A binder for this site on the fibrillarin-like rRNA/tRNA 2'-O-methyltransferase of Methanopyrus kandleri faced a mixed surface. Hydrophobic side chains, which favor burial, lay among glutamates and exposed backbone groups, which need new partners when they lose their water.

Target sequence: MVEIEIEPHEEFEGVYWAIFEDGRKKPATENLVPGHQVYGERLVEYDGKEYRVWEPRRSKLAAMIMNGMEYFPFEEGSKVLYLGAAAGTTPSHVSDIIKESGVEYCVEFASRMMQELIPVCEKRPNMIPILGDATKPHGYAPLVEQVDVIYQDIAQPKQAEVVADNAEAFLRPGGYVIVAIKARSIDVTKEPEEVFEDEERKLEERGFEVLEVIDLEPYERDHVGIVAEYHG

Starting minibinder, 85 residues: DKEFFEKLEEVMNEFAAEIYKNLGENLEKLYEKAKKNIEELGKKGDKELAEKFLKILEKYYKLRKGFPKERLEKIKEIAEAEEKQ

All structures and binding effects here were model predictions, and experiments might show something different. Each trial mutated the reference, meaning the best design up to that point, and was ranked against it. Residues numbered above 100 belong to the target, and the rest to the binder unless stated otherwise.

## Trial 1: positions 19 and 71

I19→W/R71→Y versus the starting reference: predicted weaker. In helix 1, I19 had rested against the target's P142, whereas tryptophan found no steady partner. In helix 4, R71 had hydrogen-bonded to the backbone of V144 and A169 and lain against E145 and F170. Tyrosine bonded along the V144–Q146 loop instead, leaving A169 and F170. Either mutation could have been responsible, and neither was kept.

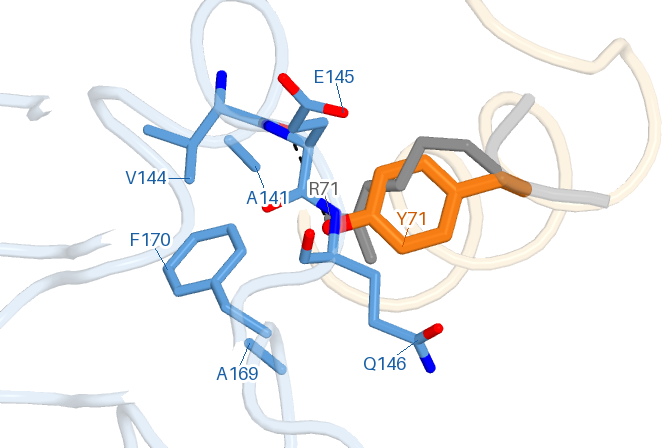
R71→Y near target V144, E145, Q146, A169 and F170, with the old side chain gray, the new one orange and target residues blue. Each close-up shows one of several predicted models, with close polar atoms joined by dashes; some don't hold up in repeat predictions, and the text doesn't count them.

## Trial 2: positions 52 and 59

The K52→I/K59→R variant, modelled with the target, was seemingly a far stronger binder and became the reference. Both mutations lay in helix 3. Position 52 shifted from I118 to E122. Arginine retained the lysine's backbone hydrogen bond to C121, exchanged that to M127 for one to E122, and added packing against E122 and P125. Its broad guanidinium group may have suited this helix end, but neither mutation was tested alone.

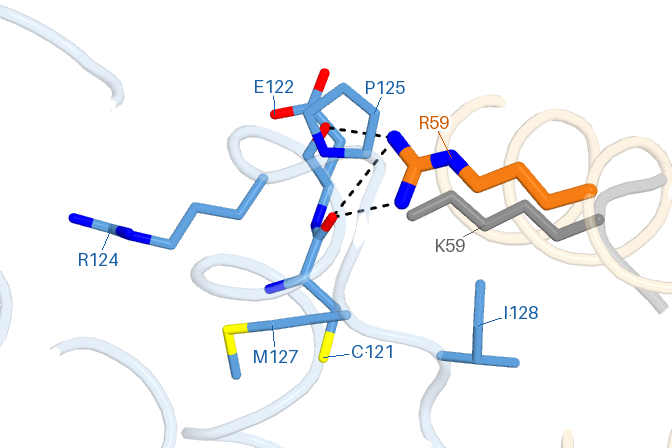
K59→R beside target C121, E122, P125, M127 and I128.

## Trial 3: positions 9 and 19

Carrying E9→L/I19→L, the binder was improved in predicted binding, and both helix 1 mutations were carried forward. E9 had hydrogen-bonded to S111 and touched L131; leucine settled against S111 and M114. L19 preserved the contact with P142. Replacing a carboxylate near methionine with hydrocarbon plausibly made burial cheaper, although position 19 may also have contributed.

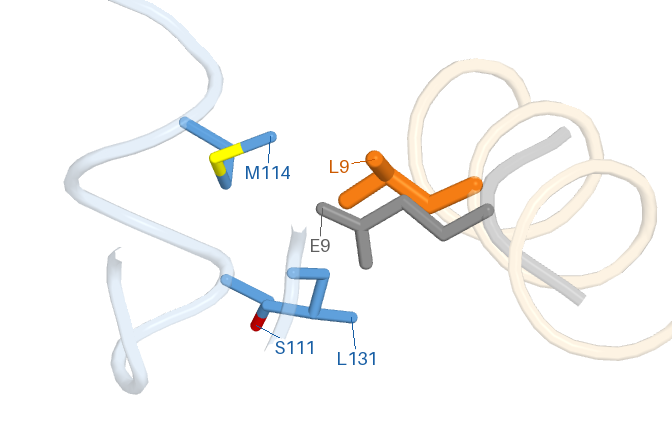
E9→L with target S111, M114 and L131.

## Trial 4: position 71

R71→W versus the reference: weaker in the prediction, and not retained. Tryptophan held the V144 backbone bond and covered E145, Q146 and F170, but lost the bond to A169. Farther along helix 4, I78 came away from H138, A141 and A169, suggesting that the bulky ring disturbed the seating of the helix in this design.

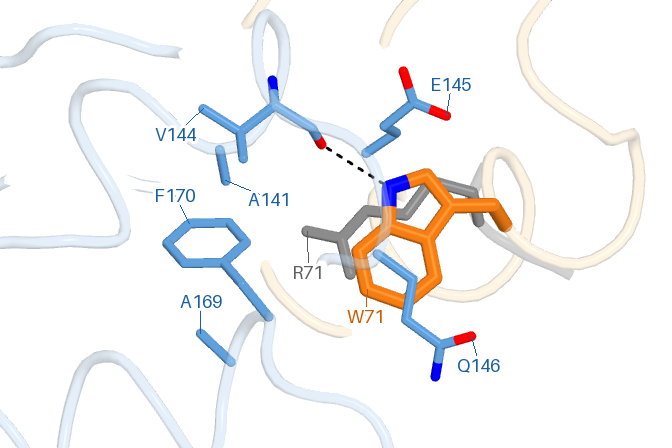
R71→W among target V144, E145, Q146, A169 and F170.

## Trial 5: position 60

Modelled in the complex, the Y60→I variant appeared to bind more strongly, and it became the reference. This helix 3 tyrosine had contacted I128 and P129 and hydrogen-bonded to the P129 backbone. Isoleucine touched only I128, and R59 and L63 also shed contacts. These losses did not explain the gain; a smaller side chain may simply have fitted more easily against the target strand.

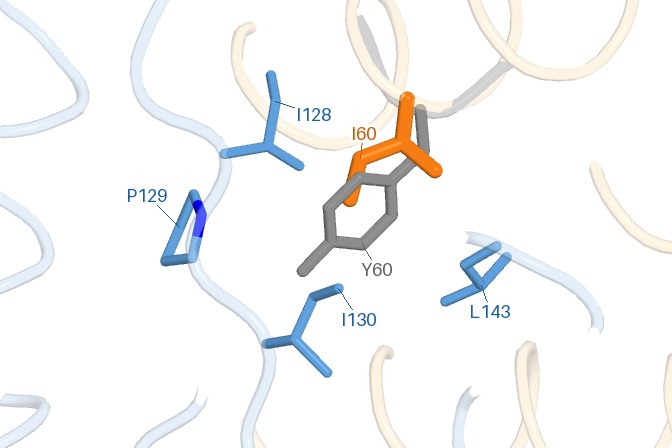
Y60→I facing target I128, P129, I130 and L143.

## Trial 6: positions 5 and 78

With F5→W/I78→Y, the binder was essentially unchanged in predicted binding, so the reference stood. In helix 1, W5 retained Q115 and I118 but left M114. In helix 4, Y78 met H138, A141 and A169 just as isoleucine had. R71 gained a backbone bond to A141 while K74 lost its hold on E168 and A169, so the larger rings seemed mainly to redistribute contacts.

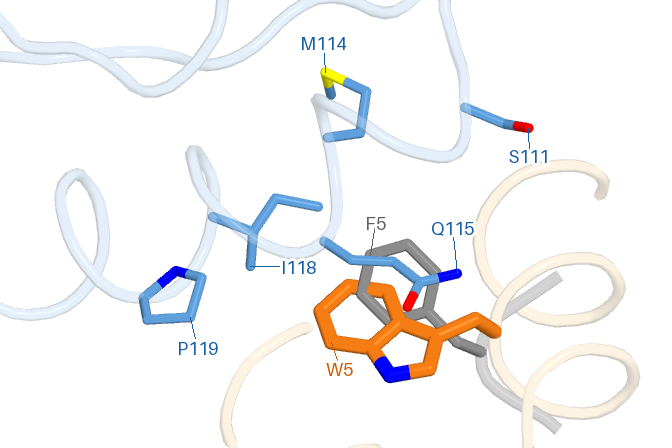
F5→W near target M114, Q115 and I118.

## Trial 7: position 13

N13→K versus the reference: predicted equivalent, and not adopted. The helix 1 asparagine had only grazed L131, whereas the longer lysine lay against it. Meanwhile E6 lost its hydrogen bond to S111, possibly offsetting any benefit.

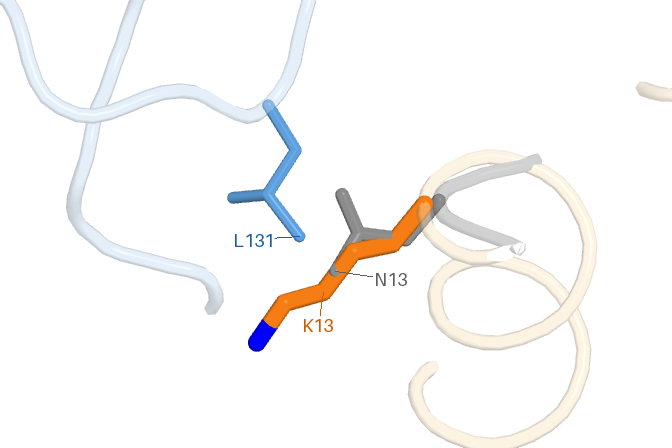
N13→K beside target L131.

## Trial 8: positions 67 and 75

The modelled F67→V/I75→W variant was seemingly a far weaker binder and was set aside. From a binder loop, F67 had covered L143, V144 and E145; valine reached only E145. In helix 4, W75 left P142 for a wider patch including V144, A169 and F170, while R71 lost its V144 bond. Lost aromatic cover and crowding by tryptophan were both plausible causes.

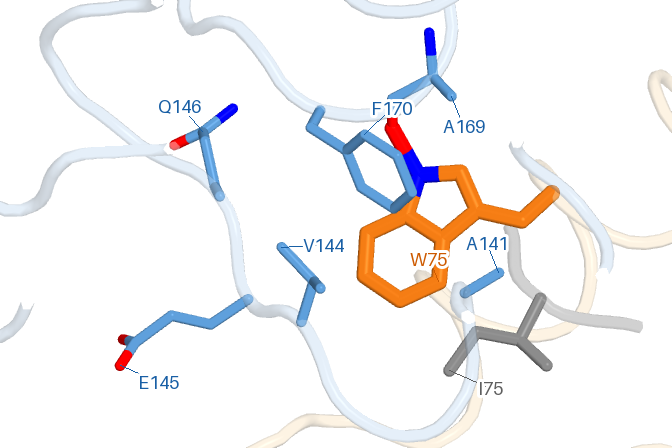
I75→W near target A141, V144, E145, A169 and F170, with the old binder laid onto the new pose.

## Trial 9: position 63

Carrying L63→F, the binder matched the reference in computed binding, and leucine stayed. The helix 3 phenylalanine kept the I128 contact and extended to V103, while F15 slipped from L143 elsewhere. There was apparently room for a ring over these target strands, but no net reward for it.

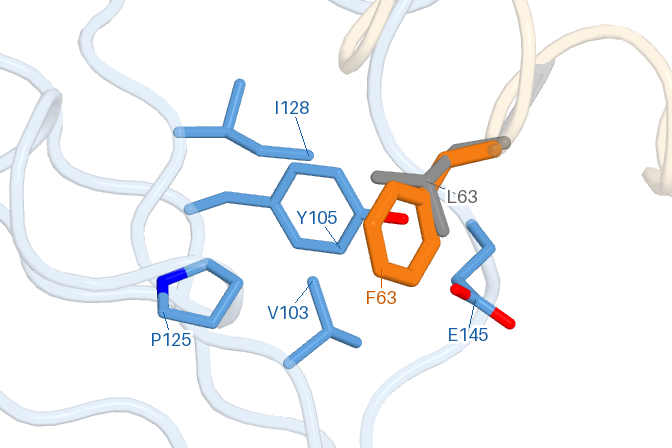
L63→F facing target V103, Y105 and I128.

## Trial 10: positions 9 and 71

L9→I/R71→Y versus the reference: predicted weaker, and discarded. Isoleucine, which branches closer to the backbone than leucine, contacted L131 in place of S111 and M114. Y71 kept the V144 bond but gave up A169 and F170, although K74 acquired a bond to the A169 backbone. The cost could have arisen at either position.

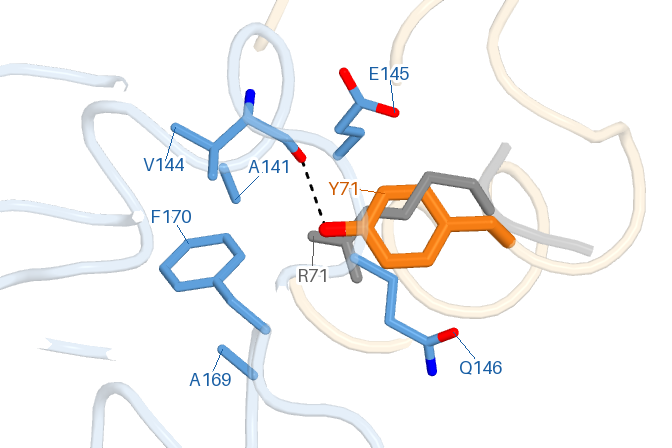
R71→Y beside target V144, E145, Q146 and A169.

## Trial 11: positions 71 and 78

The R71→Y/I78→N variant seemed a weaker binder when modelled and was not kept. Tyrosine again confined itself to the V144–Q146 loop. I78 had spanned H138, A141 and A169, but the polar asparagine merely brushed H138. K74 and E82 also lost contacts, consistent with a general loosening of helix 4 from the target.

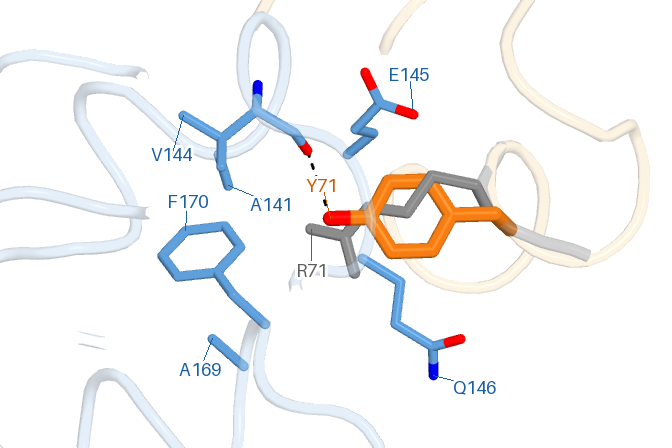
R71→Y with target A141, V144, Q146, A169 and F170.

## Trial 12: positions 55 and 64

Carrying K55→R/R64→D, the binder was greatly impaired in predicted binding, and both helix 3 mutations were dropped. R55 preserved the salt bridge to E122. R64, however, had hydrogen-bonded to the P142 backbone, and aspartate made no lasting contact; F67 also left L143. A short carboxylate cannot donate to a carbonyl, making position 64 the likelier cause, though it was not isolated.

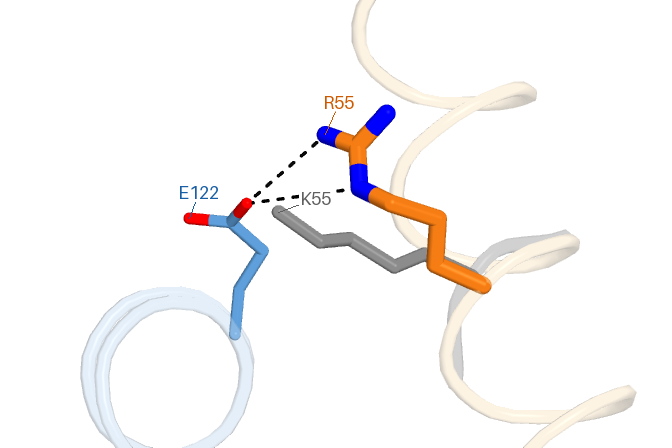
K55→R opposite target E122.

## Trial 13: positions 20 and 59

Y20→R/R59→K versus the reference: equivalent in the prediction, so nothing was carried forward. In helix 1, R20 kept the H138 contact and added P142. K59 bonded to the backbone of C121, R124 and M127, where arginine had used C121 and E122. Either basic residue could apparently serve here. Perhaps I52 mattered more in trial 2, or perhaps R20 masked a loss.

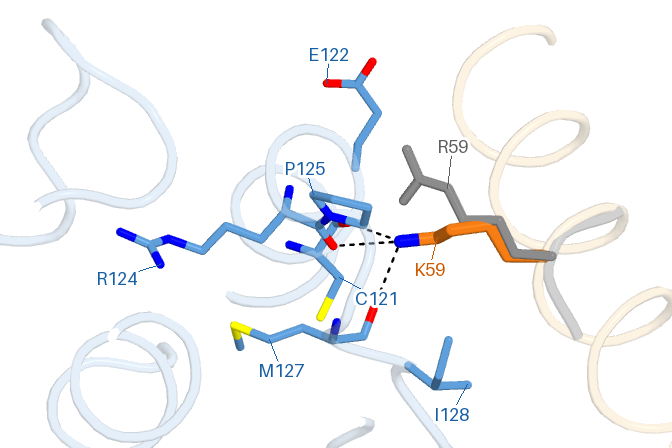
R59→K among target C121, E122, R124 and M127.

## Trial 14: positions 63 and 74

In the modelled complex, the L63→R/K74→L variant was seemingly no different as a binder, and the reference remained. R63 lay across V103 and I128 and formed a salt bridge with E145, but approached the positive charge of the target's K79. In helix 4, L74 lost the lysine's E168 backbone bond and scarcely reached A169. Gains and penalties may have cancelled.

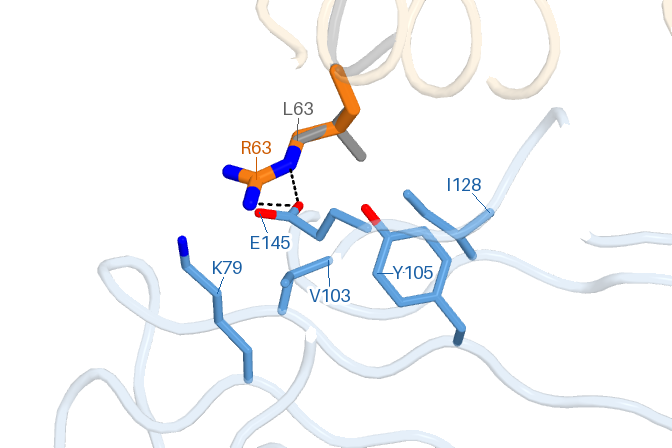
L63→R with target K79, V103, I128 and E145.

## Trial 15: positions 6 and 60

Bearing E6→D/I60→T, the binder was about level in predicted binding, and neither mutation was kept. The shorter acid in helix 1 lost the S111 hydrogen bond and only skimmed Q115. Threonine maintained the I128 contact and added L143, suggesting that a compact, branched residue could serve at position 60 even with a hydroxyl group.

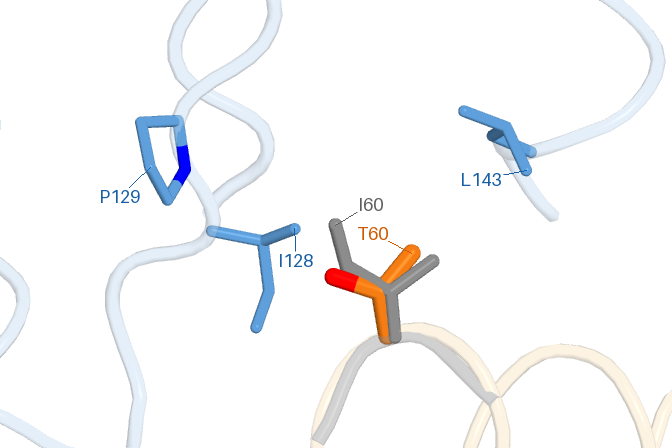
I60→T near target I128, P129 and L143.

## Trial 16: position 71

R71→W versus the reference, which now contained I60: predicted equivalent, and arginine stayed. Tryptophan made the same contacts as in trial 4. This time, however, K74 bonded to the A169 backbone and I78 remained on H138 and A141. Better seating of helix 4 may have explained why the same mutation was tolerated in this background.

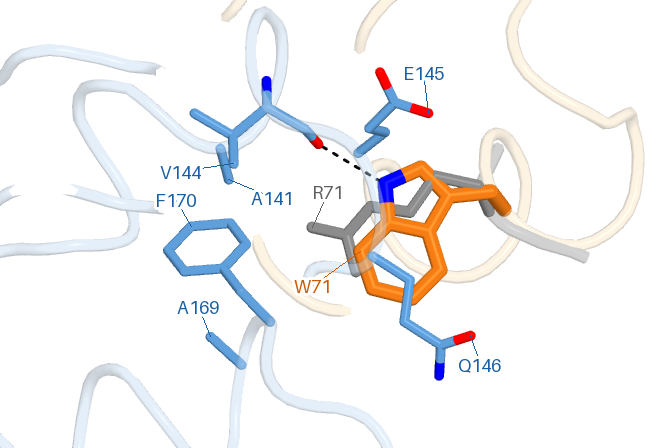
R71→W alongside target A141, V144, E145, A169 and F170.

## Trial 17: positions 71 and 78

The R71→Y/I78→L variant, modelled with the target, appeared slightly weaker and was not adopted. Tyrosine left A169 and F170, and L78 made only glancing contact with A169. The penalty was milder than in trial 11, perhaps because leucine remained hydrophobic or because K74 here bonded to the A169 backbone.

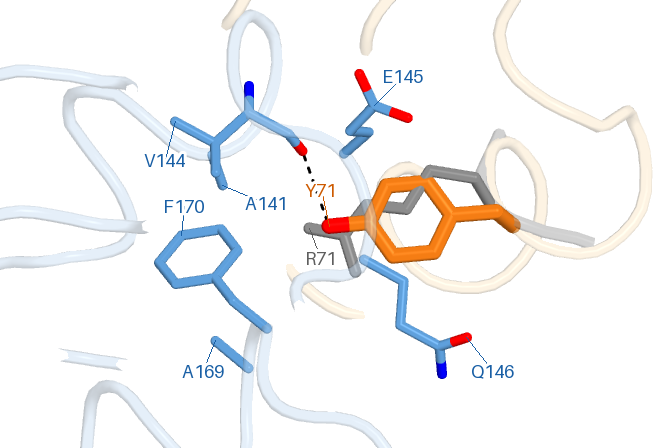
R71→Y near target V144, Q146, A169 and F170.

## Trial 18: positions 20 and 71

Carrying Y20→K/R71→Y, the binder was effectively unchanged in computed binding, leaving the reference in place. K20 kept H138 and added G139, while Y71 bonded to the backbone of V144 and Q146. K74 took up the A169 backbone, and A81 reached H138. These additions may have compensated for the missing arginine.

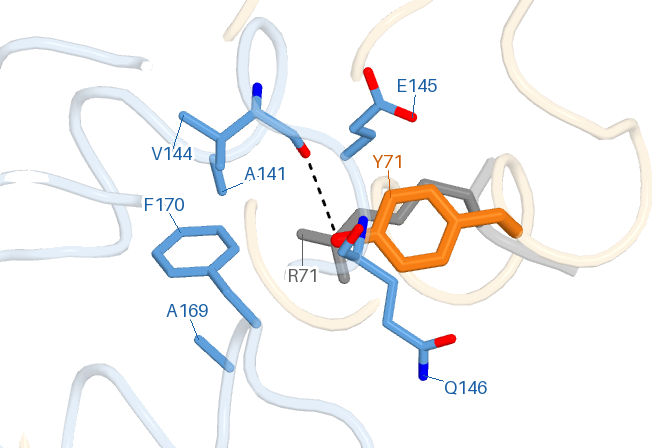
R71→Y facing target V144, E145 and Q146.

## Trial 19: positions 6 and 13

E6→D/N13→Q versus the reference: predicted equivalent, and not retained. Aspartate fell short of hydrogen-bonding to S111, while glutamine reached L131 more fully than asparagine had. As in trial 7, this exchange along helix 1 seemed to matter little.

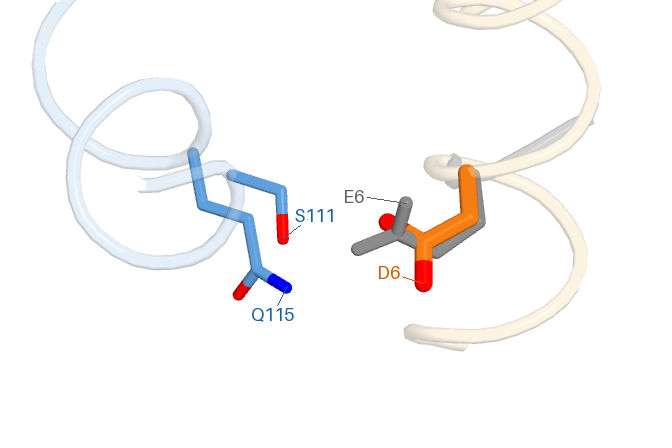
E6→D beside target S111 and Q115.

## The resulting design and the site's preferences

The best design of the series came from trial 5 and carried E9→L/I19→L/K52→I/K59→R/Y60→I. It was predicted to bind far better than the start, with a confidently modelled interface.

Final sequence: DKEFFEKLLEVMNEFAAELYKNLGENLEKLYEKAKKNIEELGKKGDKELAEIFLKILERIYKLRKGFPKERLEKIKEIAEAEEKQ

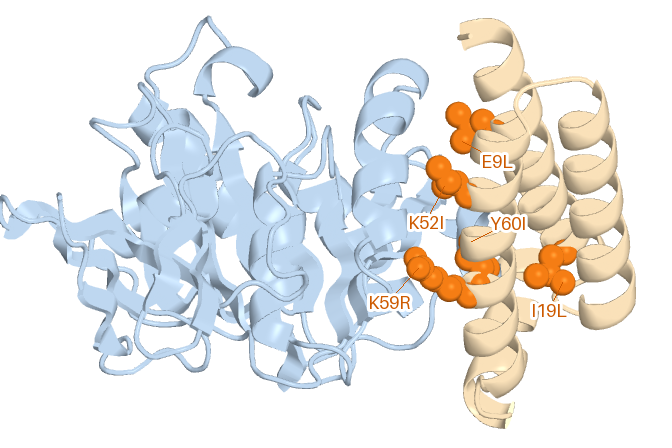
The final complex, with the target pale blue, the binder pale orange and side chains that differ from the start as orange spheres.

The predictions favored hydrophobic side chains of moderate size across much of the interface: L9 against M114, I56 against I118 and P129, I60 and L63 on I128, L19 and I75 on P142, and I78 across H138, A141 and A169. Phenylalanines at 5 and 67 covered the M114–I118 and L143–E145 patches. Only the preference for isoleucine over tyrosine at 60 was an isolated gain; L9 arrived with L19, and I52, beside E122, with R59.

Around this packing, the predictions favored long, basic hydrogen-bond donors directed at exposed target backbone: arginine or lysine at 59 for C121, R64 for P142, and R71 for V144 and A169, with K55 pairing with E122. Positions 6, 13, 20 and 63 tolerated the alternatives tried. Aromatic residues at 71 were sometimes tolerated but never part of an improvement. The combinations most disfavored were a small residue at 67 with a bulky one at 75, and an acid at 64 with arginine at 55. Tryptophan at 19, isoleucine at 9 and asparagine or leucine at 78 also warranted caution, although each was modelled only alongside Y71.